The target is a DUF2787 domain-containing protein from Vibrionaceae.

Target sequence: MSVISFAPTLLPVSNKLKSLLNQTLCDYLTQATQLNQQSADRYTFNFRDTSYNAENGGFRPVEIAINQQSSGEWNIEYITEFAYFGNYYPELERSMDFDISNNCWFTSYSGWLSLKTHQQDAKELYQLWEGNFLAYVDMDAYDQIKASC

Starting minibinder sequence: MTEREEIGYLITLLREAAPLFAEGRIQEGLERLREGAERVAARGYPELRRELRELERAVAAGDRPAILSTAAKAFDEGIDAFMRVLRDRIAQ

The two are predicted to dock like this:
């Protein structure tokens, strides 16, 4: 069975996002089986626009991590977006992070905040962000989508 | 309509306009963006308004690389504006 089941979260993670992660994982596992690689209980997914750089912009990279509980259900561990800031020696830095496993979230404007005390604000931002992210996937904005363990 | 609701509305308009352009429904997309730009200007978000105007120009020129680049900037400016509104509310 290649369909994975996700545990409930405080954030309104859509079925469309869950389906994307399921398909991405299944594609990776098909390749890993063909290469005789063992499965793991934790995966990261990296979404890249390889033309993204500090000078010209582009679509910011996104990393999503999942891990499997002993029950067999999967958790979404975190959803992180990165961006270049500054002009002199730009490095990719976290621009947004929904750290579900640690019940906190981050924006470059607010720093780290608790999901338990700022839950409604986090839900609103998440819904807007997720909608954009999924639209970018539909537009083929990310020319590399990679899974790893 | 509160400031965060207007920014959220604008983000939704951008999200709706992109497929209209892909389907060749240029005038419908431009009309949606123009309304959004006027609302953004009324609230004093000049960076977002500038990117929306650049997106309109790229669409009118049929310049696909510019459309994609400007759309990315506009989407990011919308989310960043929303994050700034949240920062201000949380700090109070």
């Amino acid at each position: 069975m290649s369909v994975i089941s996700f545990a409930p979260t405080l954030l309104p993670v859509s079925n469309k996002l869950k389906s994307l992660l399921n398909q991405t994982l299944c594609d990776y596992l098909t390749q890993a089986t063909q290469l005789n690689q063992q499965s793991a209980d934790r995966y990261t997914f990296n979404f890249r626009d390889t033309s993204y750089n500090a000078e010209n912009g582009g679509f910011r990279p996104v990393e999503i991590a999942i891990n499997q509980q002993s029950s067999g259900e999967w958790n979404i561990e975190y959803i992180t977006e990165f961006a270049y800031f500054g002009n002199y020696y730009p490095e990719l830095e976290r621009s947004m992070d929904f750290d579900i496993s640690n019940n906190c979230w981050f924006t470059s404007y607010s720093g780290w905040l608790s999901l338990k005390t700022h839950q409604q604000d986090a839900k609103e931002l998440y819904q807007l962000w997720e909608g954009n992210f999924l639209a970018y996937v539909d537009m083929d904005a990310y020319d590399q989508i990679k899974a790893s363990c | 309509m509160t400031e965060r609701e207007e920014i959220g509305y604008l983000i939704t308009l951008l999200r709706e306009a992109a497929p209209l352009f892909a389907e060749g429904r240029i005038q419908e997309g431009l009309e949606r963006l123009r309304e959004g730009a006027e609302r953004v200007a009324a609230r004093g978000y000049p960076e977002l308004r500038r990117e929306l105007r650049e997106l309109e120009r790229a669409v009118a020129a049929g310049d696909r690389p510019a459309i994609l680049s400007t759309a990315a900037k506009a989407f990011d400016e919308g989310i960043d504006a929303f994050m700034r509104v949240l920062r201000d509310r949380i700090a109070q």

All structures and binding outcomes here are predictions from a modeled interface, not measurements.

## Variant 1: G8L+R84D

Q: The binder's G8 grazes target L128, while its R84 lies against target Y109 and hydrogen bonds to it. What does G8L+R84D do?

A: It is predicted to diminish binding sharply, and no reliable bound structure emerges. Leucine may crowd a tight space, or aspartate may be a poor partner for Y109, but the two effects can't be separated.

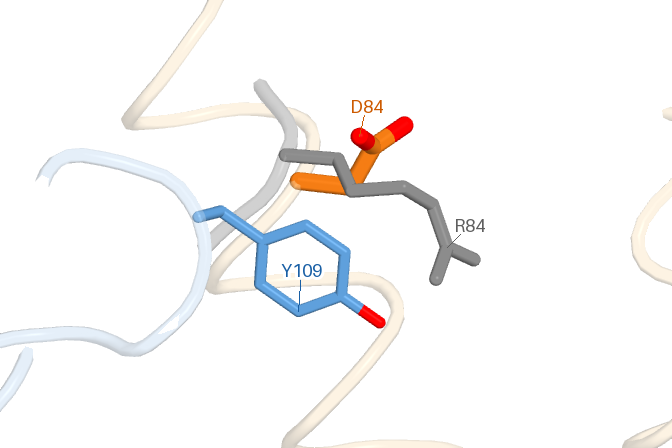
R84D beside target Y109, with the old side chain in gray, the new one in orange and the target in blue. Only one of the repeated predictions is pictured each time, with dashes for its possible hydrogen bonds; the text follows the consensus of the predictions, so the two can differ.

## Variant 2: A18E+L86K

Q: Binder A18 just reaches target M139, and binder L86 rests on target W105 and D121. How does A18E+L86K fare?

A: It ranks far lower than the starting design, with no dependable placement on the target. Both edits put a charge near nonpolar side chains, where shedding water is probably costly.

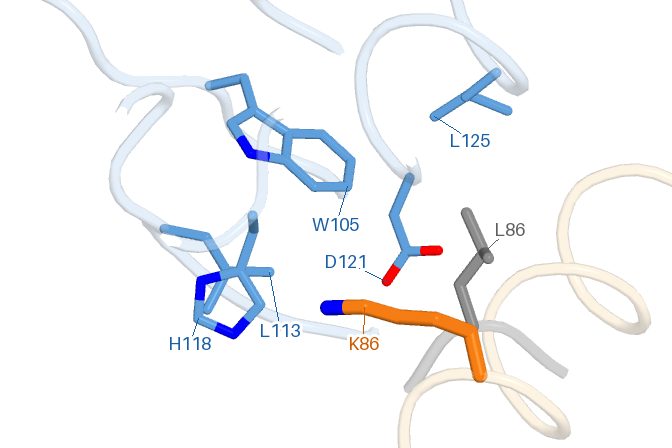
L86K among target W105, L113, H118, D121 and L125.

## Variant 3: A72L+D80F

Q: Binder A72 sits against target F59, while binder D80 forms a salt bridge with target R60 and touches Y109. What follows from A72L+D80F?

A: The predicted effect is strongly negative, and the binder's position becomes uncertain. Phenylalanine cannot replace the salt bridge, and leucine may need more room than alanine leaves.

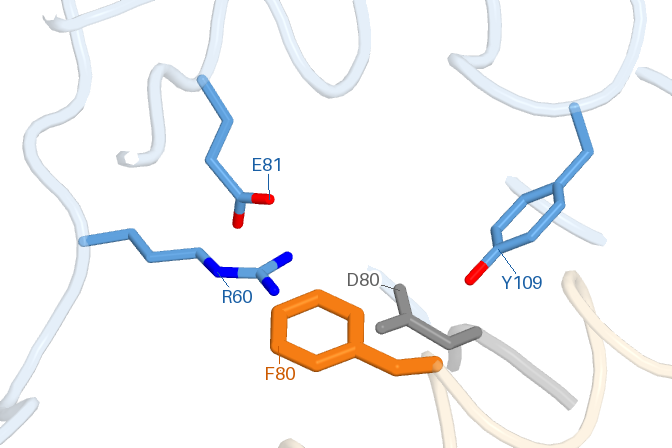
D80F with target R60, E81 and Y109, the variant overlaid on the earlier design's pose.

## Variant 4: D76N

Q: Binder D76 makes a salt bridge with target R60 and also lies near the negatively charged target E81. What is the effect of D76N?

A: It is predicted to boost binding. Asparagine stays against R60 and hydrogen bonds to the backbone of target G58. That bond, along with relief from repulsion by E81, probably outweighs the lost salt bridge. D76N joins the parent sequence, the running best on which edits are made.

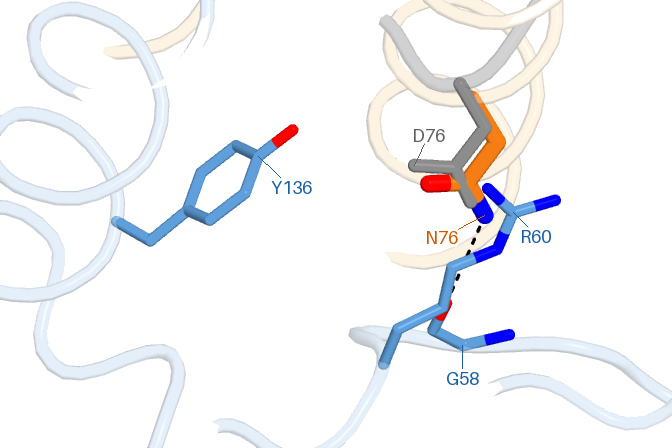
D76N next to target G58, R60 and Y136.

## Variant 5: R15E

Q: In the binder's first helix, R15 touches target G131 and hydrogen bonds to target N132 and the L128 backbone. What happens with R15E?

A: The charge reversal is expected to hurt. Glutamate contacts G131 and N132 and bonds to the N132 backbone, but the bond to L128 is gone. Arginine's reach and hydrogen bond donors may suit this target helix better.

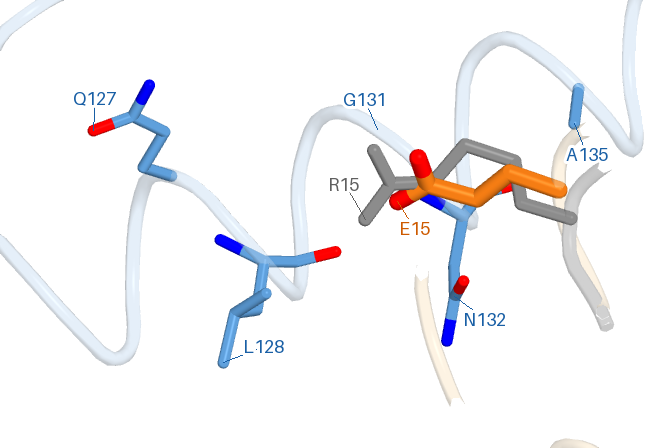
R15E alongside target L128, G131 and N132.

## Variant 6: R15H+K73M

Q: Binder R15 meets target L128, G131 and N132, whereas binder K73 only brushes target N56. Where does R15H+K73M rank?

A: It ranks lower than the parent sequence. Histidine touches all three of arginine's partners and forms hydrogen bonds, while methionine finds no lasting contact. The contacts don't readily explain the drop.

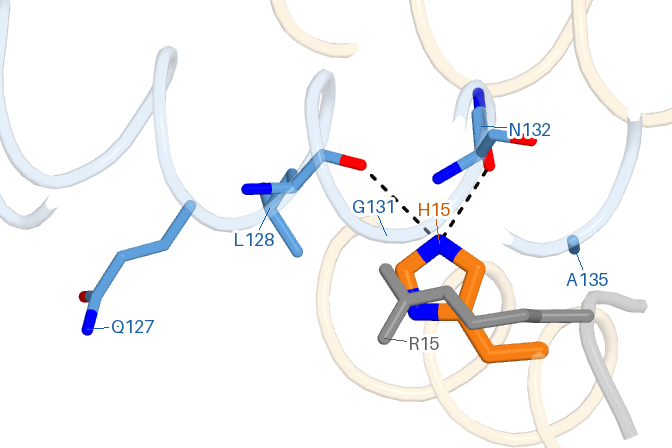
R15H with target L128, G131 and N132.

## Variant 7: N76W

Q: Binder N76 bonds to the target's G58 backbone and leans on R60. How does N76W compare?

A: It is a poorer predicted binder. Tryptophan spreads over target F59, R60, E81 and Y136 and hydrogen bonds to E81, yet binder positions 72 and 76 both lose touch with G58. A close fit to that loop may matter more than added surface.

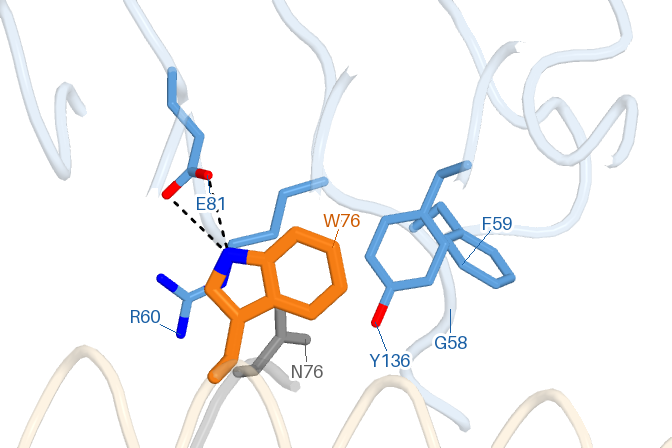
N76W amid target G58, F59, R60, E81 and Y136.

## Variant 8: D80F+L86N

Q: Binder D80 pairs with target R60 and contacts Y109, and binder L86 lies against target D121. What comes of D80F+L86N?

A: The pair is expected to hurt badly, and no trustworthy complex is modeled. Both variants containing D80F fall steeply, which casts suspicion on losing the salt bridge, although each carries a second edit.

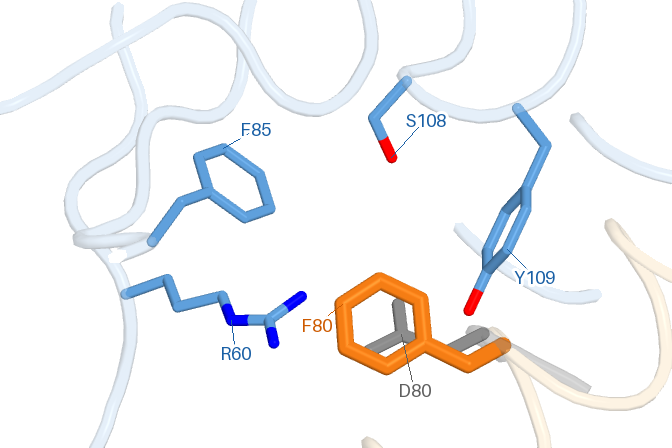
D80F near target R60, F85, S108 and Y109.

## Variant 9: A72L+F82H

Q: Binder A72 nestles against target G58 and F59, while binder F82 covers target E124, L125 and L128. What does A72L+F82H change?

A: It ranks much lower. Leucine trades G58 for target Y136, histidine loses E124, and binder I11 parts from target L128. A more polar ring probably suits the two target leucines poorly, though extra bulk at position 72 may contribute.

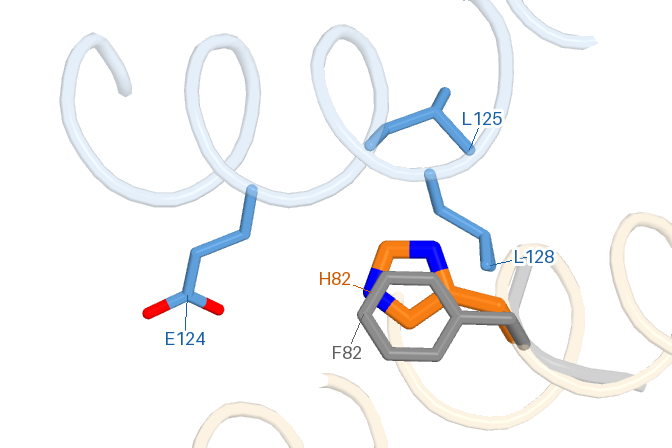
F82H facing target E124, L125 and L128.

## Variant 10: F75V

Q: The ring of binder F75 rests on target N132 and Y136. How does F75V affect the prediction?

A: The ranking is essentially unchanged, and the parent sequence keeps F75. Valine hardly reaches either residue and binder R15 loses its hydrogen bonds, while binder K73 picks up target G57. The ring appears dispensable here.

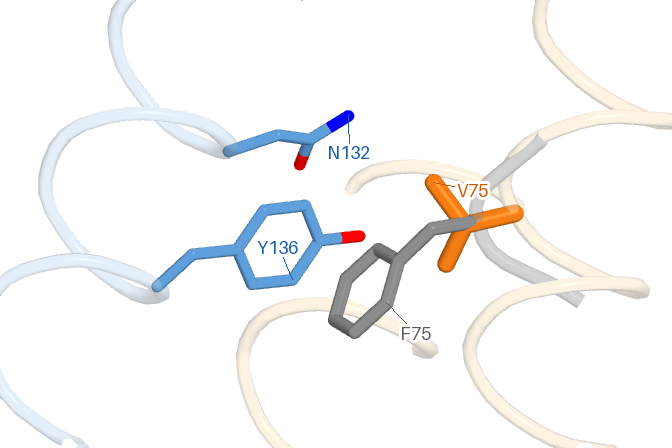
F75V beside target N132 and Y136.

## Variant 11: R84P

Q: Binder R84, in the fourth helix, lies along target Y109 and hydrogen bonds to it. What is the result of R84P?

A: It is predicted to diminish binding greatly. Proline still touches Y109 but makes no hydrogen bond. Binder D80 also loses Y109, and binder I79 loses target L128. Lacking a backbone NH, proline probably distorts the helix that carries most of the interface.

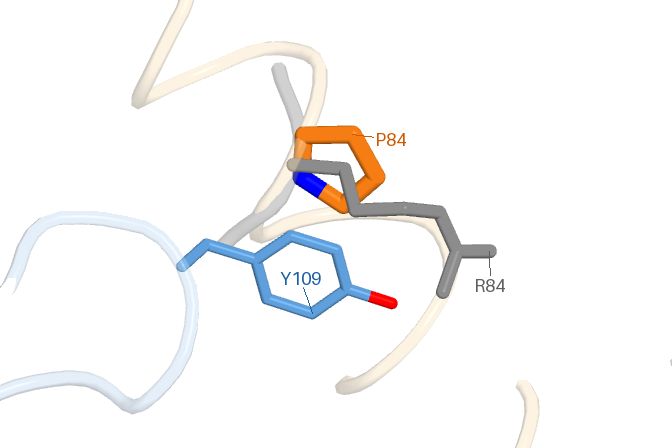
R84P next to target Y109.

## Variant 12: L68R+L86V

Q: Binder L68 skims target F59 and M139, and binder L86 contacts target D121. How does L68R+L86V fare?

A: It is a better predicted binder, and both edits enter the parent sequence. Arginine lies on F59, forms a salt bridge with target D49, and hydrogen bonds to target S51 and the A141 backbone. Valine keeps the D121 contact. The longer reach at position 68 is a plausible explanation, but neither edit is tested alone.

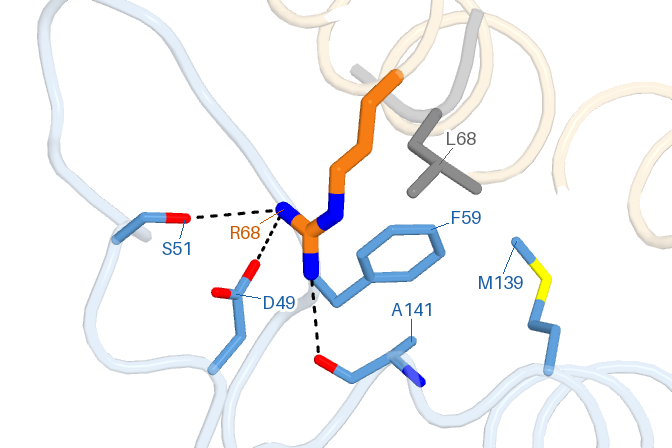
L68R among target D49, S51, F59, M139 and A141.

## Variant 13: R68V+D80M

Q: Binder R68 now engages target D49, S51, F59 and A141, while binder D80 meets target R60 and Y109. What does R68V+D80M do?

A: The predicted effect is negative. Valine retains only F59, methionine settles on target F85 and Y109, and binder R15 loses its hydrogen bonds. Nonpolar contact apparently fails to make up for the shorter reach at 68, the lost R60 salt bridge, or both.

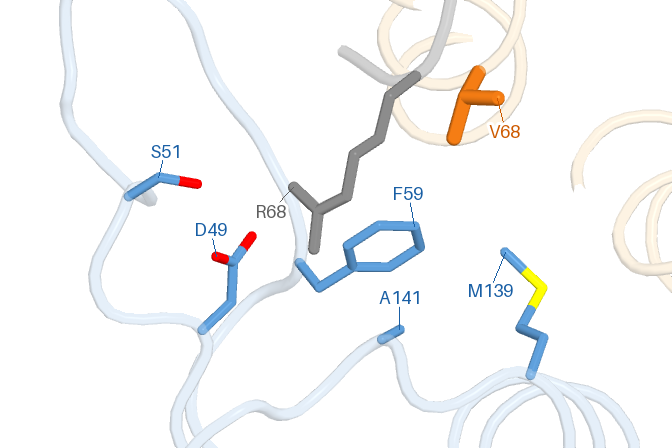
R68V with target D49, S51, F59, M139 and A141.

## Variant 14: I79Q

Q: Binder I79 makes a nonpolar contact with target L128. Where does I79Q rank?

A: It ranks lower than the parent sequence. Glutamine keeps L128 and adds hydrogen bonds to target E81 and N132, while binder I90 slips off target L113. In this setting, the new bonds may not repay the cost of taking an amide out of water.

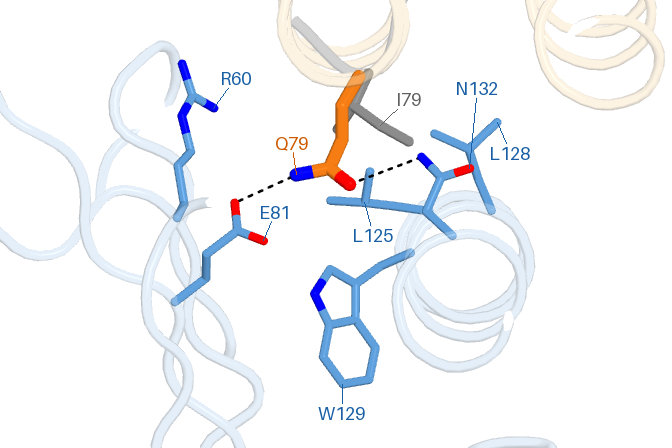
I79Q near target E81, L128 and N132.

## Variant 15: R4N+N76F

Q: Binder R4 forms salt bridges with target D121 and E124, and binder N76 sits against target R60. What follows from R4N+N76F?

A: Together they are expected to hurt. The new asparagine scarcely reaches E124, and phenylalanine contacts target F59, R60 and Y136. The lost charge pairs could be responsible, as could a bulky ring at 76, echoing N76W.

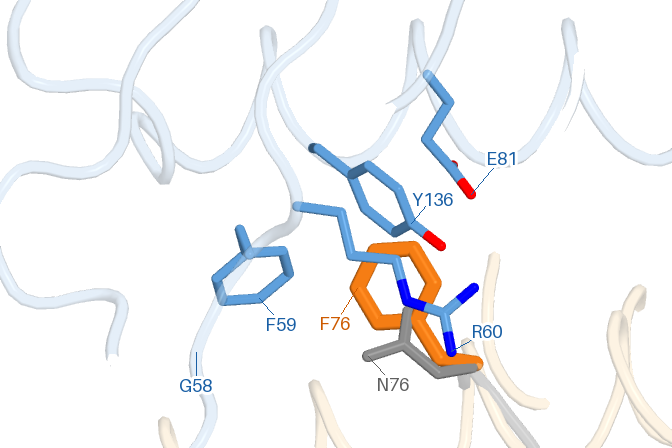
N76F amid target F59, R60 and Y136.

## Variant 16: S69Y+F82V

Q: Binder S69 lightly touches target N56, while binder F82 spans target E124, L125 and L128. How does S69Y+F82V compare?

A: It is a far poorer predicted binder. Tyrosine bonds to target S51 and touches G58, but valine holds only L128, and binder R15 and I90 lose contacts too. As with F82H, giving up the phenylalanine is a likely cause, though again it isn't isolated.

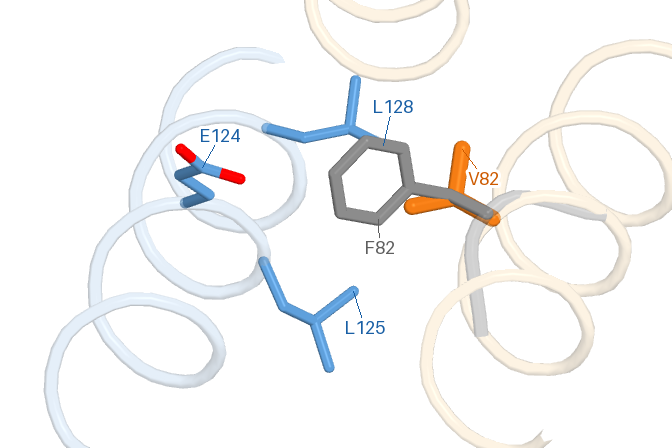
F82V facing target E124, L125 and L128.

## Variant 17: G36Y+I79Q

Q: Binder G36, in the second helix, has no consistent target contact, and binder I79 touches target L128. What happens with G36Y+I79Q?

A: The pair is predicted to boost binding substantially, and both edits pass into the parent sequence. Glutamine hydrogen bonds to target E81, while tyrosine has no stable partner on the target. Contacts along the binder's first helix shift: I11 gains target E124, L14 gains target L128, and R15 swaps its earlier hydrogen bonds for one to the target's Q127 backbone.

I79Q alone ranks lower on the same parent sequence, so G36Y makes the difference, at least alongside Q79. It may alter how the binder's helices sit together, but the contacts don't establish that.

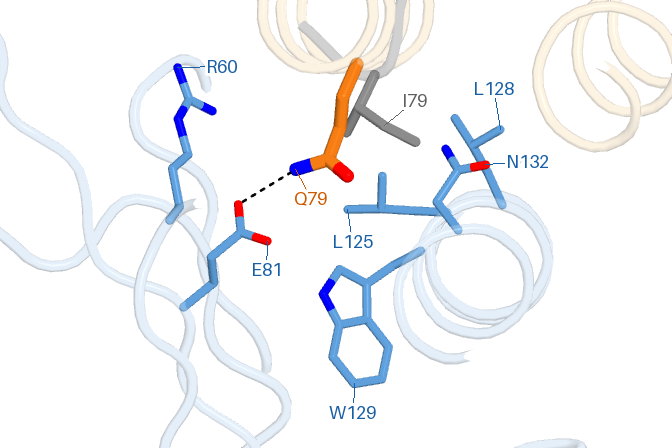
I79Q with target R60, E81, L128 and N132.

## Variant 18: R68F

Q: Binder R68 lies on target F59 and makes polar contacts with target D49, S51 and A141. What is the effect of R68F?

A: The predicted effect is about neutral, so R68 stays. Phenylalanine contacts F59 and A141 without the salt bridge or hydrogen bonds, and binder A18 loses target Y136. An aromatic ring seems to serve this patch about as well as arginine does.

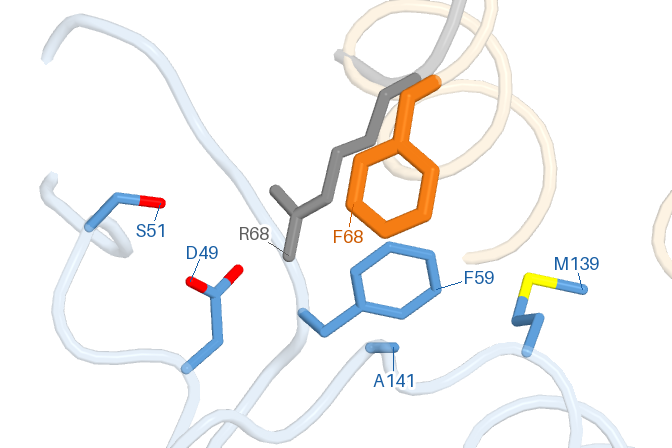
R68F among target D49, S51, F59, M139 and A141.

## The top-ranked design

The best design is variant 17, which carries G36Y+L68R+D76N+I79Q+L86V and ranks far higher than the start, with a confidently modeled interface.

Final sequence: MTEREEIGYLITLLREAAPLFAEGRIQEGLERLREYAERVAARGYPELRRELRELERAVAAGDRPAIRSTAAKAFNEGQDAFMRVVRDRIAQ

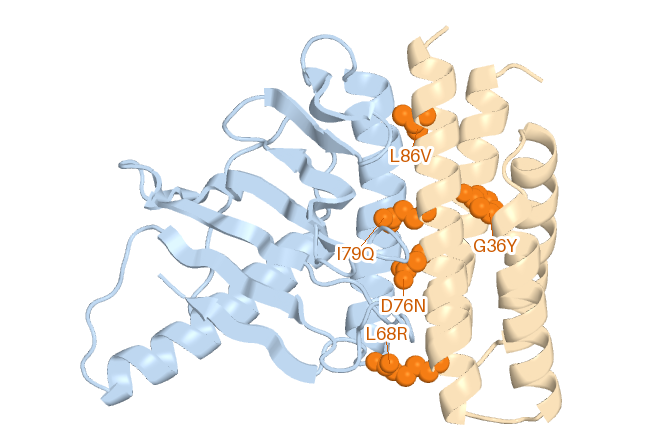
The whole final complex, with the target in pale blue, the binder in pale orange and side chains that differ from the start as orange spheres.

## What this target wants

The predictions favor a nonpolar core on the binder's fourth helix. F82 covers target L125 and L128, and both variants that replace it rank far lower. Binder M83 and I90, never edited, extend this surface toward target M96 and W105, while I11 and L14 reach target L128 from the first helix.

Around that core, the favored binder residues are polar: R4 near target E124, R15 along the target helix, D80 opposite target R60, and R84 on target Y109. Near target E81, position 76 does best with a small neutral amide. Position 68 accepts arginine or phenylalanine, and 75 and 86 tolerate valine. Glutamine at 79 is favored only together with binder Y36, so residues away from the interface deserve attention too.

The predictions argue against proline at 84, glutamate at 15, and aspartate or a large ring at 76. Less certainly, since the edits come in pairs, they also disfavor leucine at 72, a nonpolar residue at 80, and a polar or charged one at 86.